# Antibody substitutions against a bacterial carboxylase subunit

The target is the ATPase subunit of a bacterial phosphoribosylaminoimidazole carboxylase, possibly just one domain of it: MADITVKNLFDGIPESLAEEKIDGLLETSAFRVERIVSRGQASPPGYWYDQEEQEWVLLLSGSAGLKFFGQDALTILKPGDSLLIPAHARHRVEWTDPAQDTVWLAFFFSG

The starting antibody Fv, with VH and VL each numbered sequentially: VH: QLQLQESGPGLVKPSETLTLTCTVSGGSISTSDVTWVWIRQPPGKGLEWIGHIYLLESTEYNPSLKSRVTVSVDTSKNQFSLKLNSVAATDTALYYCARIDPEKTGDAFDIWGQGTLVTVSS VL: QSALTQPASVSGSPGQSITISCTGTSSLIKNGDNVSWYQQHPGKAPELMIYKVSERPSGVSDRFSGSKSGNTASLTISGLQAEDEADYYCSSQDKNLGHVFGGGTKLTVL

Backbone model:
């Protein structure tokens, strides 16, 4: 370990954010970790995530509404909220807070 | 059985607006969670998604066409429509309407119209 | 150039099995189950053959099967028949590009 570096997930967020910013933080054969930054972006009309990997996601700032296919009610996330999205659980982001950055930490893994 | 049928002009002059209509029969266009889609195929070439309308009001378009395309719905006529502005020869294609029913087939286009040929020529 | 790459053509003899590949990015193939396959006979509209990588709609022969490995999806047709001669397209959805079709593969039955 030649260099041990502290990184802050709230750093490096562009002043202009036309699309969500997705940064790979860590990747191994067992899992990968991404930082996702949203500012009002939502899933495009008709788009549903359908992922082969499981996803554990944590909201660090902002707010968001997720919709899971087959459920009428949105899953509302606030800072500190986390959830496990099972593989192939179809979902979409209905909205993210347009007034502030929504910072997500996502872990993707199999099994 | 739900069926889709395209209609519109077969010939359009360059720089004009192409308008096509897809009539839905054997079912309602107002079915929840269904997406109504336009796809085209230039002669002898592959398929290209143009755009779609989700939940009767929310649209998404191919980034390459977004500045020229509009998709809309007329529920009273059980129809949805495509407008493509400022057409050129490269817009000559077979135009299909299609459906996505995520409950049945996920993101796939499970029902297609027969297609209508549009030629852009002076 | 499509973000999904298919061979331009494949051929086989009656009774054989053939496989058509569709290669793309992780977002289009590896990380999701949204690959679909369409058969198009000359002068006809495309018909859905496979959705969600490997599922068949009602009425499609079990000679058609789908799979994926890494960034490559595959359509396999077993017991090849003259009627299988057609163009075949894969498709997937990307959050930024929308729906993407492969360039198409012409299947010839010899």
């Amino acid at each position: 370990m030649a260099d041990i570096t502290v990184k802050n997930l709230f750093d490096g967020i562009p002043e202009s954010l036309a699309e969500e910013k997705i940064d790979g933080l860590l990747e191994t054969s067992a899992f990968r970790v991404e930082r996702i930054v949203s500012r009002g972006q939502a899933s495009p009309p008709g788009y549903w995530y359908d992922q082969e990997e499981q996803e554990w996601v944590l909201l660090l700032s902002g707010s968001a509404g997720l919709k899971f296919f087959g459920q009428d009610a949105l899953t509302i996330l606030k800072p500190g909220d986390s959830l496990l999205i099972p593989a192939h659980a179809r979902h979409r982001v209905e909205w993210t807070d347009p007034a502030q950055d929504t910072v997500w930490l996502a872990f993707f893994f199999s099994g | 059985q739900l069926q889709l049928q395209e209609s519109g002009p077969g010939l359009v002059k360059p720089s004009e607006t192409l308008t096509l209509t897809c009539t839905v029969s054997g079912g309602s266009i107002s079915t929840s969670d269904v997406t109504w889609v336009w796809i085209r195929q230039p002669p002898g070439k592959g398929l290209e998604w143009i755009g779609h309308i989700y939940l009767l009001e929310s649209t998404e378009y191919n980034p390459s066409l977004k500045s020229r395309v509009t998709v809309s719905v007329d529920t009273s006529k059980n129809q949805f429509s495509l407008k493509l502005n400022s057409v050129a020869a490269t817009d000559t294609a077979l135009y299909y309407c299609a459906r996505i029913d995520p409950e049945k087939t996920g993101d796939a286009f499970d029902i297609w119209g027969q297609g209508t040929l549009v030629t852009v020529s002076s | 150039q499509s973000a999904l790459t298919q061979p331009a053509s494949v051929s086989g003899s009656p009774g054989q099995s053939i496989t058509i590949s569709c290669t793309g990015t992780s977002s289009l193939i590896k990380n999701g189950d949204n690959v679909s396959w369409y058969q198009q006979h000359p002068g006809k509209a495309p018909e859905l053959m496979i959705y969600k990588v490997s599922e068949r709609p009602s009425g499609v022969s079990d000679r058609f099967s789908g799979s994926k490995s890494g960034n490559t999806a595959s359509l396999t047709i077993s017991g090849l028949q003259a009627e299988d001669e057609a163009d075949y397209y894969c498709s997937s959805q990307d959050k930024n590009l929308g729906h993407v079709f492969g360039g198409g593969t012409k299947l010839t039955v010899l």

All structures and binding changes here are computational predictions rather than measurements.

Mutant 1. The substitution is VH Tyr54 to Gln, in CDR-H2, where the tyrosine rests against the target's Pro45 and Gly46. The predicted consequence is much weaker binding than the starting design, which remains the reference. The mutant cannot be placed reliably on the target. A flexible, polar glutamine is probably a poor stand-in for a broad ring on this proline-glycine loop.

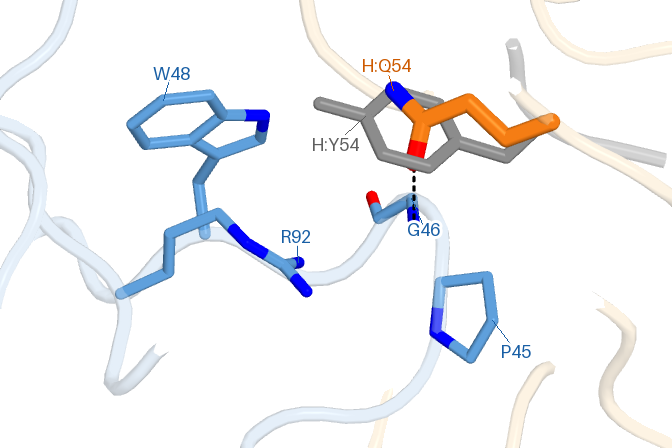
VH Tyr54 (gray) to Gln (orange), with target Pro45, Gly46, Trp48 and Arg92 in blue. The close-ups each come from a single predicted structure, whose polar contacts are dashed; the discussion ignores those that don't recur across predictions.

Mutant 2. VH Glu103 to Tyr changes a CDR-H3 residue that leans on target Phe69. Next to the reference, this mutant is predicted to bind about equally well, and it is set aside. Tyrosine touches the same phenylalanine, so pairing two aromatic rings seems to add little here.

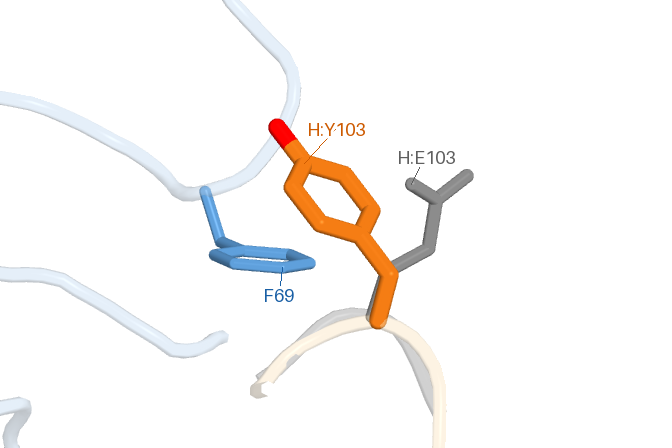
VH Glu103 to Tyr, beside target Phe69.

Mutant 3. VL Asn31 to Arg lengthens a CDR-L1 residue that only grazes target Arg32 and the stretch from Asp50 to Glu53. The mutant is expected to gain affinity, and it becomes the reference. The arginine packs against target Arg32 despite their shared charge, forms a salt bridge with Glu34, and makes a backbone-to-backbone hydrogen bond with Glu52. These closer contacts plausibly outweigh the repulsion.

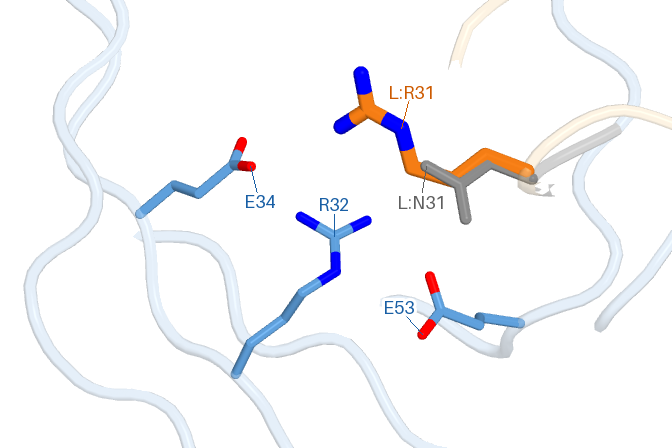
VL Asn31 to Arg, with target Arg32, Glu34 and Glu53.

Mutant 4. VH Glu103 to Tyr, at target Phe69, is now paired with VL Lys52 to Arg in CDR-L2, where the lysine lies near the similarly charged target Arg90. The modelled result is roughly preserved binding, and neither substitution is kept. The tyrosine again meets Phe69, while the arginine forms a salt bridge with target Asp50. It also stays close to Arg90, which may limit the value of that bridge.

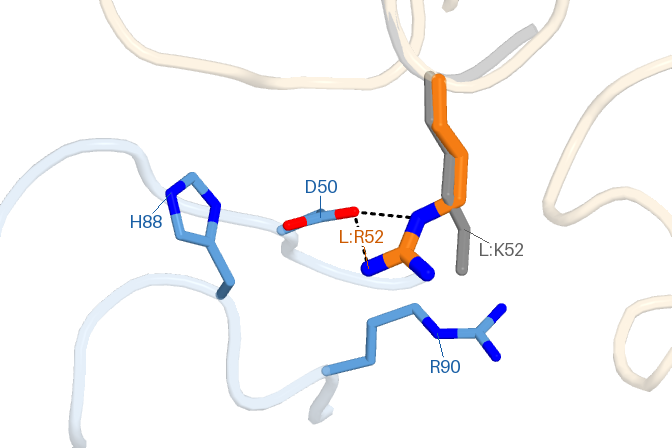
VL Lys52 to Arg, with target Asp50, His88 and Arg90.

Mutant 5. VH Tyr54 to Leu puts a branched hydrophobic side chain in place of the ring on target Pro45 and Gly46. Compared with the reference, the mutant is computed to bind worse, and it is dropped. Leucine still touches both residues, so the contacts alone do not explain the loss. Taken with the glutamine result, it suggests that hydrophobic packing helps here and that tyrosine's shape or hydroxyl adds something more.

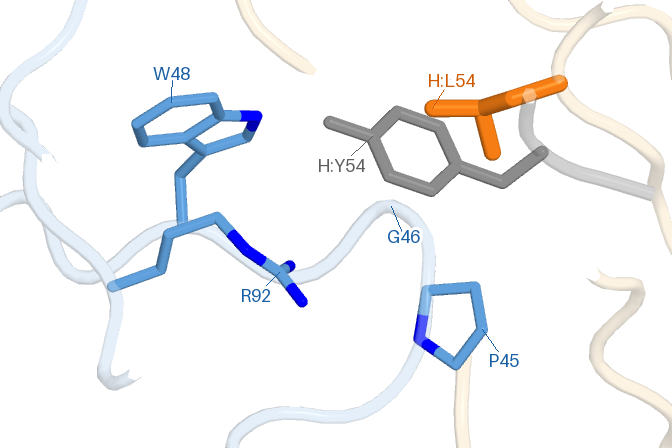
VH Tyr54 to Leu, with target Pro45, Gly46, Trp48 and Arg92.

Mutant 6. VH Ser58 to Ile in CDR-H2 comes with VL Asp94 to Val in CDR-L3. The serine sits against target Pro45, and the aspartate just brushes target Tyr47. The mutant is predicted to lose a great deal of affinity, so both are discarded. No dependable bound structure emerges. Either beta-branched side chain could crowd its neighbours or distort its loop, and their effects cannot be separated.

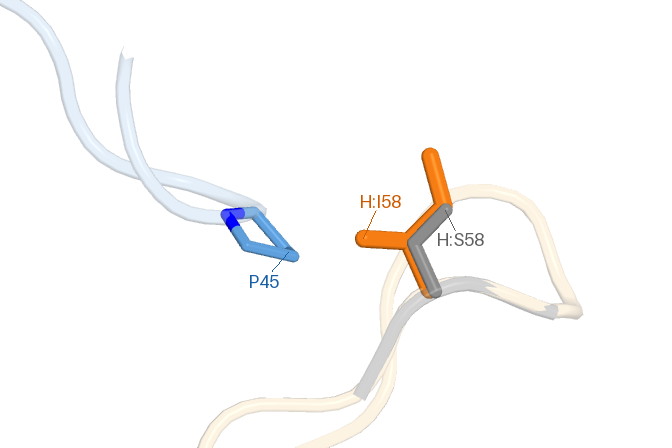
VH Ser58 to Ile, overlaid on the reference pose beside target Pro45.

Mutant 7. VL Arg31 to Tyr replaces the arginine that contacts target Arg32, Glu34 and Glu52. The computed consequence is little change in binding, so arginine stays. Tyrosine gives up the Glu34 salt bridge but removes the repulsion, packs against target Arg32 and Glu53, and keeps the backbone bond to Glu52. The packing and backbone bond that both residues share may matter more than a positive charge.

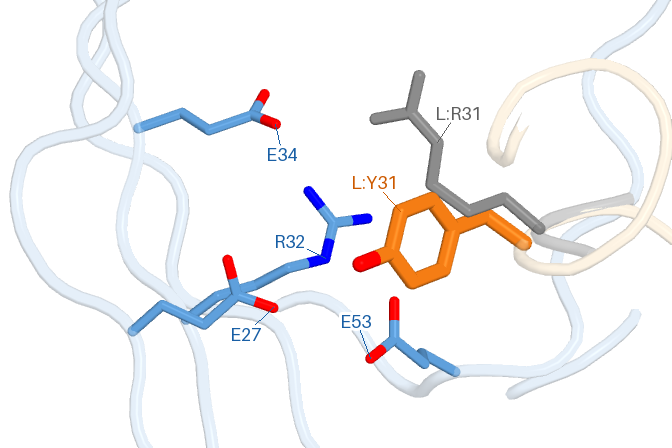
VL Arg31 to Tyr, with target Glu27, Arg32, Glu34 and Glu53.

Mutant 8. VH Thr59 to Met alters a CDR-H2 residue with only glancing contact to target Pro45. Beside the reference, the mutant is expected to bind about as well, and it is not carried forward. Methionine hardly reaches the proline either, which likely explains the tolerance. Shifts elsewhere, including a lost backbone hydrogen bond from VH Pro102 to target Arg90, have no clear net effect.

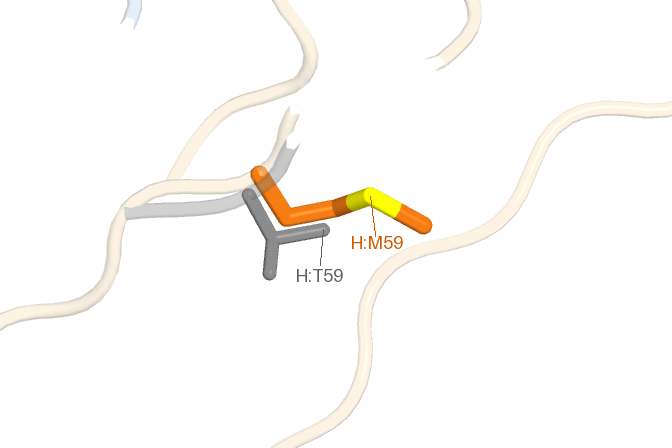
VH Thr59 to Met, with no target residue near enough to draw.

Mutant 9. VL Gln93 to Trp enlarges a CDR-L3 residue that lies against target Tyr47. The mutant is predicted to lose affinity, and glutamine is retained. Tryptophan covers target Gly46 as well as Tyr47, and new polar contacts appear, including a salt bridge from VL Lys52 to target Asp50. However, VL Asp33 trades its hydrogen bonds to target Asp50 and His88 for one to the Glu52 backbone. The bulky ring may nudge CDR-L1 out of a better position.

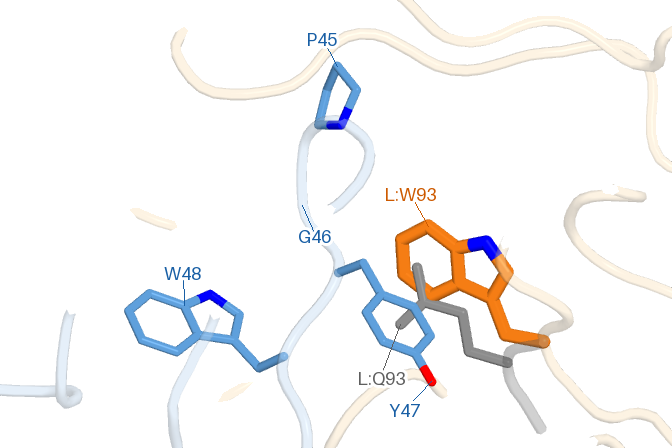
VL Gln93 to Trp, with target Pro45, Gly46, Tyr47 and Trp48.

Mutant 10. VH Thr59 to Val exchanges a hydroxyl for a methyl on the residue that skims target Pro45. The predicted effect is essentially preserved binding, and the reference stands. Valine remains just as peripheral, and no other contacts change. As with methionine, the side chain seems too far from the target to matter much.

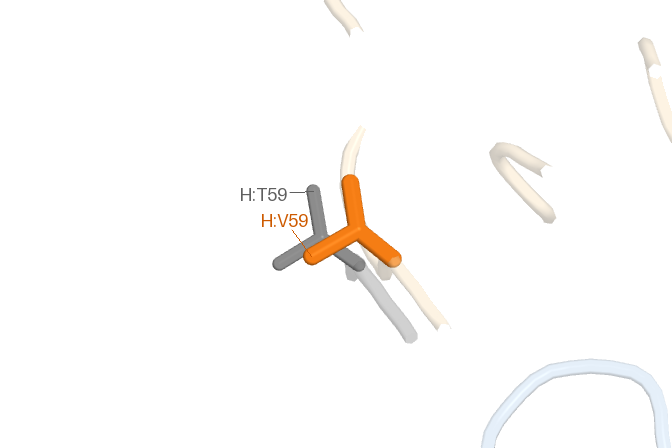
VH Thr59 to Val, with no target residue within drawing range.

Mutant 11. VH Tyr54 to Gln is combined with VH Ser58 to Val. Both original residues touch target Pro45, and the tyrosine also covers Gly46. Relative to the reference, the mutant is modelled to bind far worse, and it is dropped. Its position on the target is too uncertain to read contacts from. The glutamine alone causes a large predicted loss in mutant 1, so this says little about the valine.

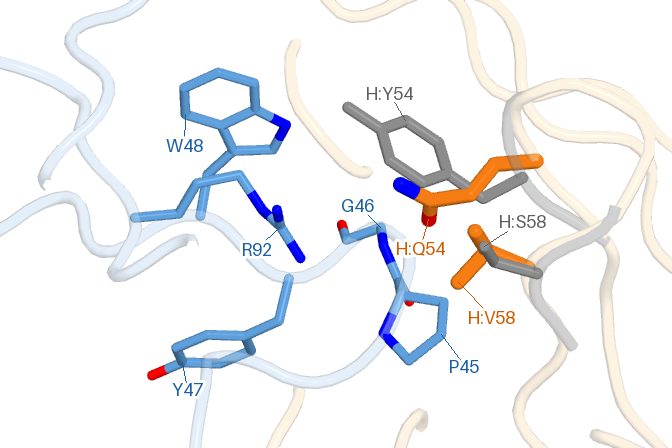
VH Tyr54 to Gln and VH Ser58 to Val, overlaid on the reference pose with target Pro45, Gly46, Tyr47, Trp48 and Arg92.

Mutant 12. VH Pro102 to His changes a CDR-H3 residue that touches target Phe69 and hydrogen bonds through its backbone to target Arg90. The mutant is expected to gain affinity and becomes the reference, carrying VL Arg31 with it. Histidine keeps both contacts and also reaches target Gly46 and Trp48. Its ring probably fills space that the compact proline leaves empty.

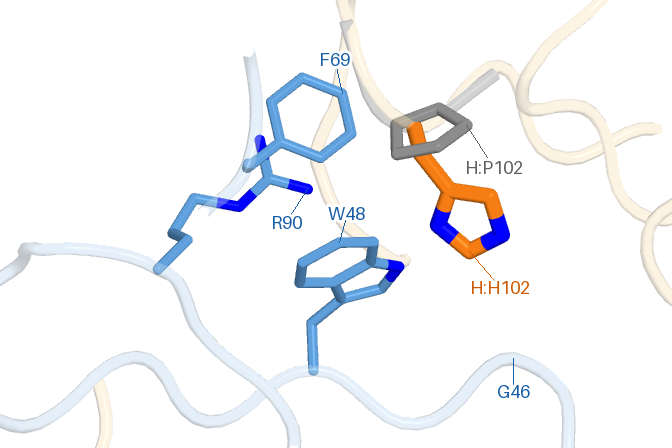
VH Pro102 to His, with target Gly46, Trp48, Phe69 and Arg90.

Mutant 13. VL Lys95 to Pro replaces a CDR-L3 lysine that forms a salt bridge with target Glu20, lies along Tyr47 and Tyr49, and hydrogen bonds to the latter. The modelled consequence is weakened binding, so lysine stays. Proline retains only the Tyr47 contact. The loss likely reflects its short reach and lack of charge, though it could also constrain the loop.

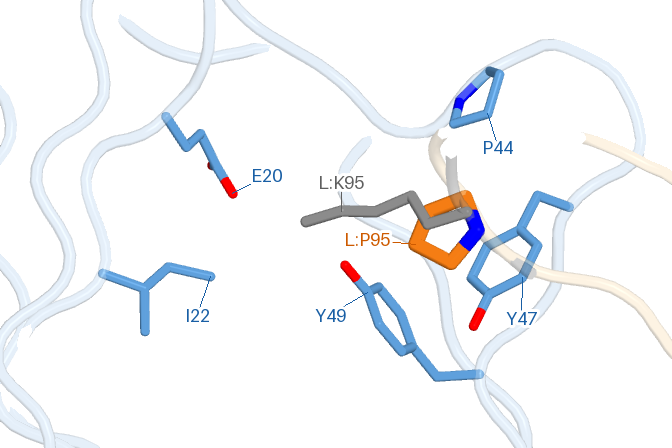
VL Lys95 to Pro, with target Glu20, Ile22, Pro44, Tyr47 and Tyr49.

Mutant 14. VH Asp33 to Thr in CDR-H1 accompanies VL Arg31 to Asp. In the reference, VH Asp33 touches target Phe69, while VL Arg31 rests on target Arg32 and bonds to the Glu52 backbone. Next to that design, the mutant is predicted to bind far worse, and neither substitution is kept. There is no trustworthy complex to inspect. A short, acidic side chain at VL 31 might lose packing and repel target Glu52 and Glu53, but the VH substitution could also be responsible.

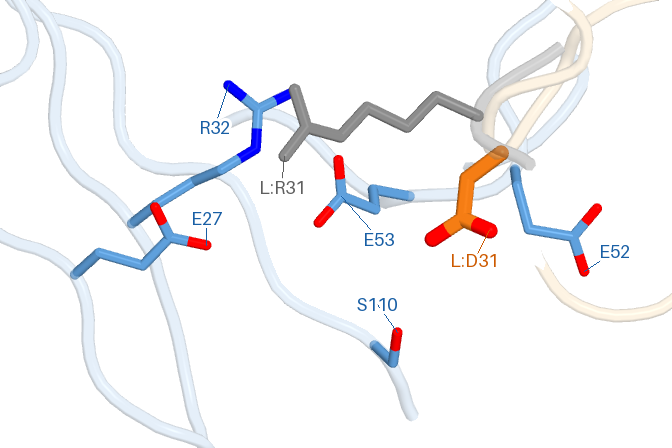
VL Arg31 to Asp, overlaid on the reference pose with target Glu27, Arg32, Glu52 and Glu53.

Mutant 15. VH Thr35 to Glu in CDR-H1 is paired with VL Asp33 to Asn in CDR-L1. The threonine scarcely reaches target Gly46. The aspartate hydrogen bonds to target His88 and, backbone to backbone, to Asp50, but its charge sits near the acidic Asp50 and Glu52. The mutant is predicted to gain a great deal of affinity and becomes the reference. VH Glu35 now packs against target Gly46, and VH His102 switches from packing on that glycine to hydrogen bonding with its backbone. VL Asn33 keeps the backbone bond, adds a further hydrogen bond to target Asp50, and packs against Asp50 and His88. Relief of charge repulsion and a closer fit at Gly46 are both plausible causes, since neither substitution is tried alone.

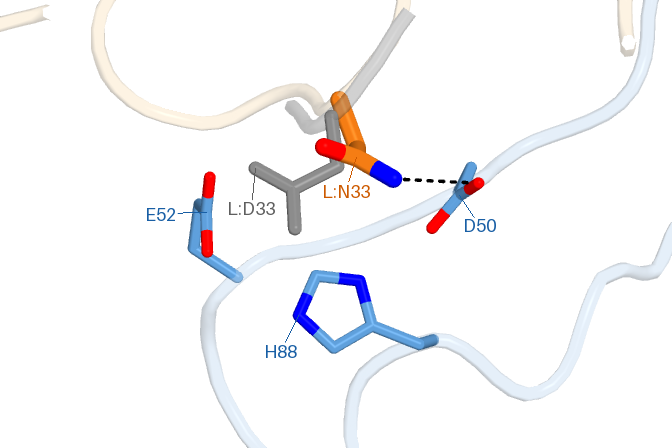
VL Asp33 to Asn, with target Asp50, Glu52 and His88.

The best design overall is mutant 15, predicted to bind far better than the start. It carries VH Thr35 to Glu, VH Pro102 to His, VL Asn31 to Arg and VL Asp33 to Asn: VH: QLQLQESGPGLVKPSETLTLTCTVSGGSISTSDVEWVWIRQPPGKGLEWIGHIYLLESTEYNPSLKSRVTVSVDTSKNQFSLKLNSVAATDTALYYCARIDHEKTGDAFDIWGQGTLVTVSS VL: QSALTQPASVSGSPGQSITISCTGTSSLIKRGNNVSWYQQHPGKAPELMIYKVSERPSGVSDRFSGSKSGNTASLTISGLQAEDEADYYCSSQDKNLGHVFGGGTKLTVL

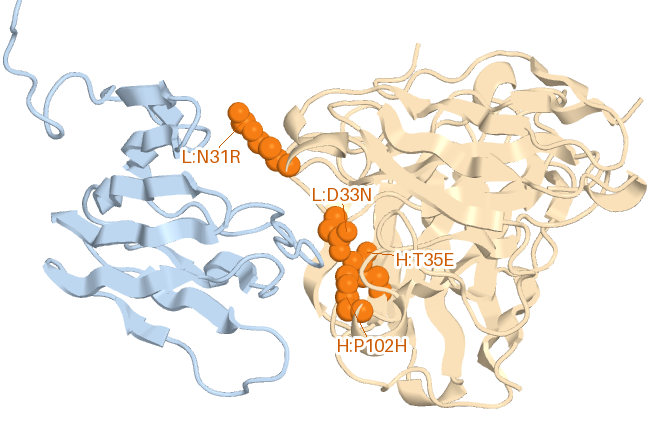
The final complex, with the target in pale blue, the binder in pale orange and the side chains that differ from the start as orange spheres.

The predictions favor a binder that fits closely along the target's loop from Pro44 to Glu53. On VH, that means rings at positions 54 and 102. In the final design, VH Tyr54 covers target Pro45 and Gly46 and hydrogen bonds to Trp48, while VH His102 spans target Gly46, Trp48 and Phe69. VH His52 and Ser58 support the contact with target Pro45. VH 59 and 103 tolerate the substitutions tried but gain nothing clear from them.

On VL, the predictions favor a large residue at 31, arginine or tyrosine, against target Arg32. They also prefer glutamine to tryptophan at 93, and a long, positive lysine at 95 to reach target Glu20 and Tyr49. A neutral hydrogen-bonding asparagine at VL 33 appears to suit the target's acidic Asp50 and Glu52, at least together with VH Glu35.

The clearest substitutions to avoid are glutamine or leucine at VH 54, tryptophan at VL 93 and proline at VL 95. Acidic residues facing the target's acidic stretch and beta-branched residues at VH 58 also deserve caution, though the predictions against them come only from paired substitutions.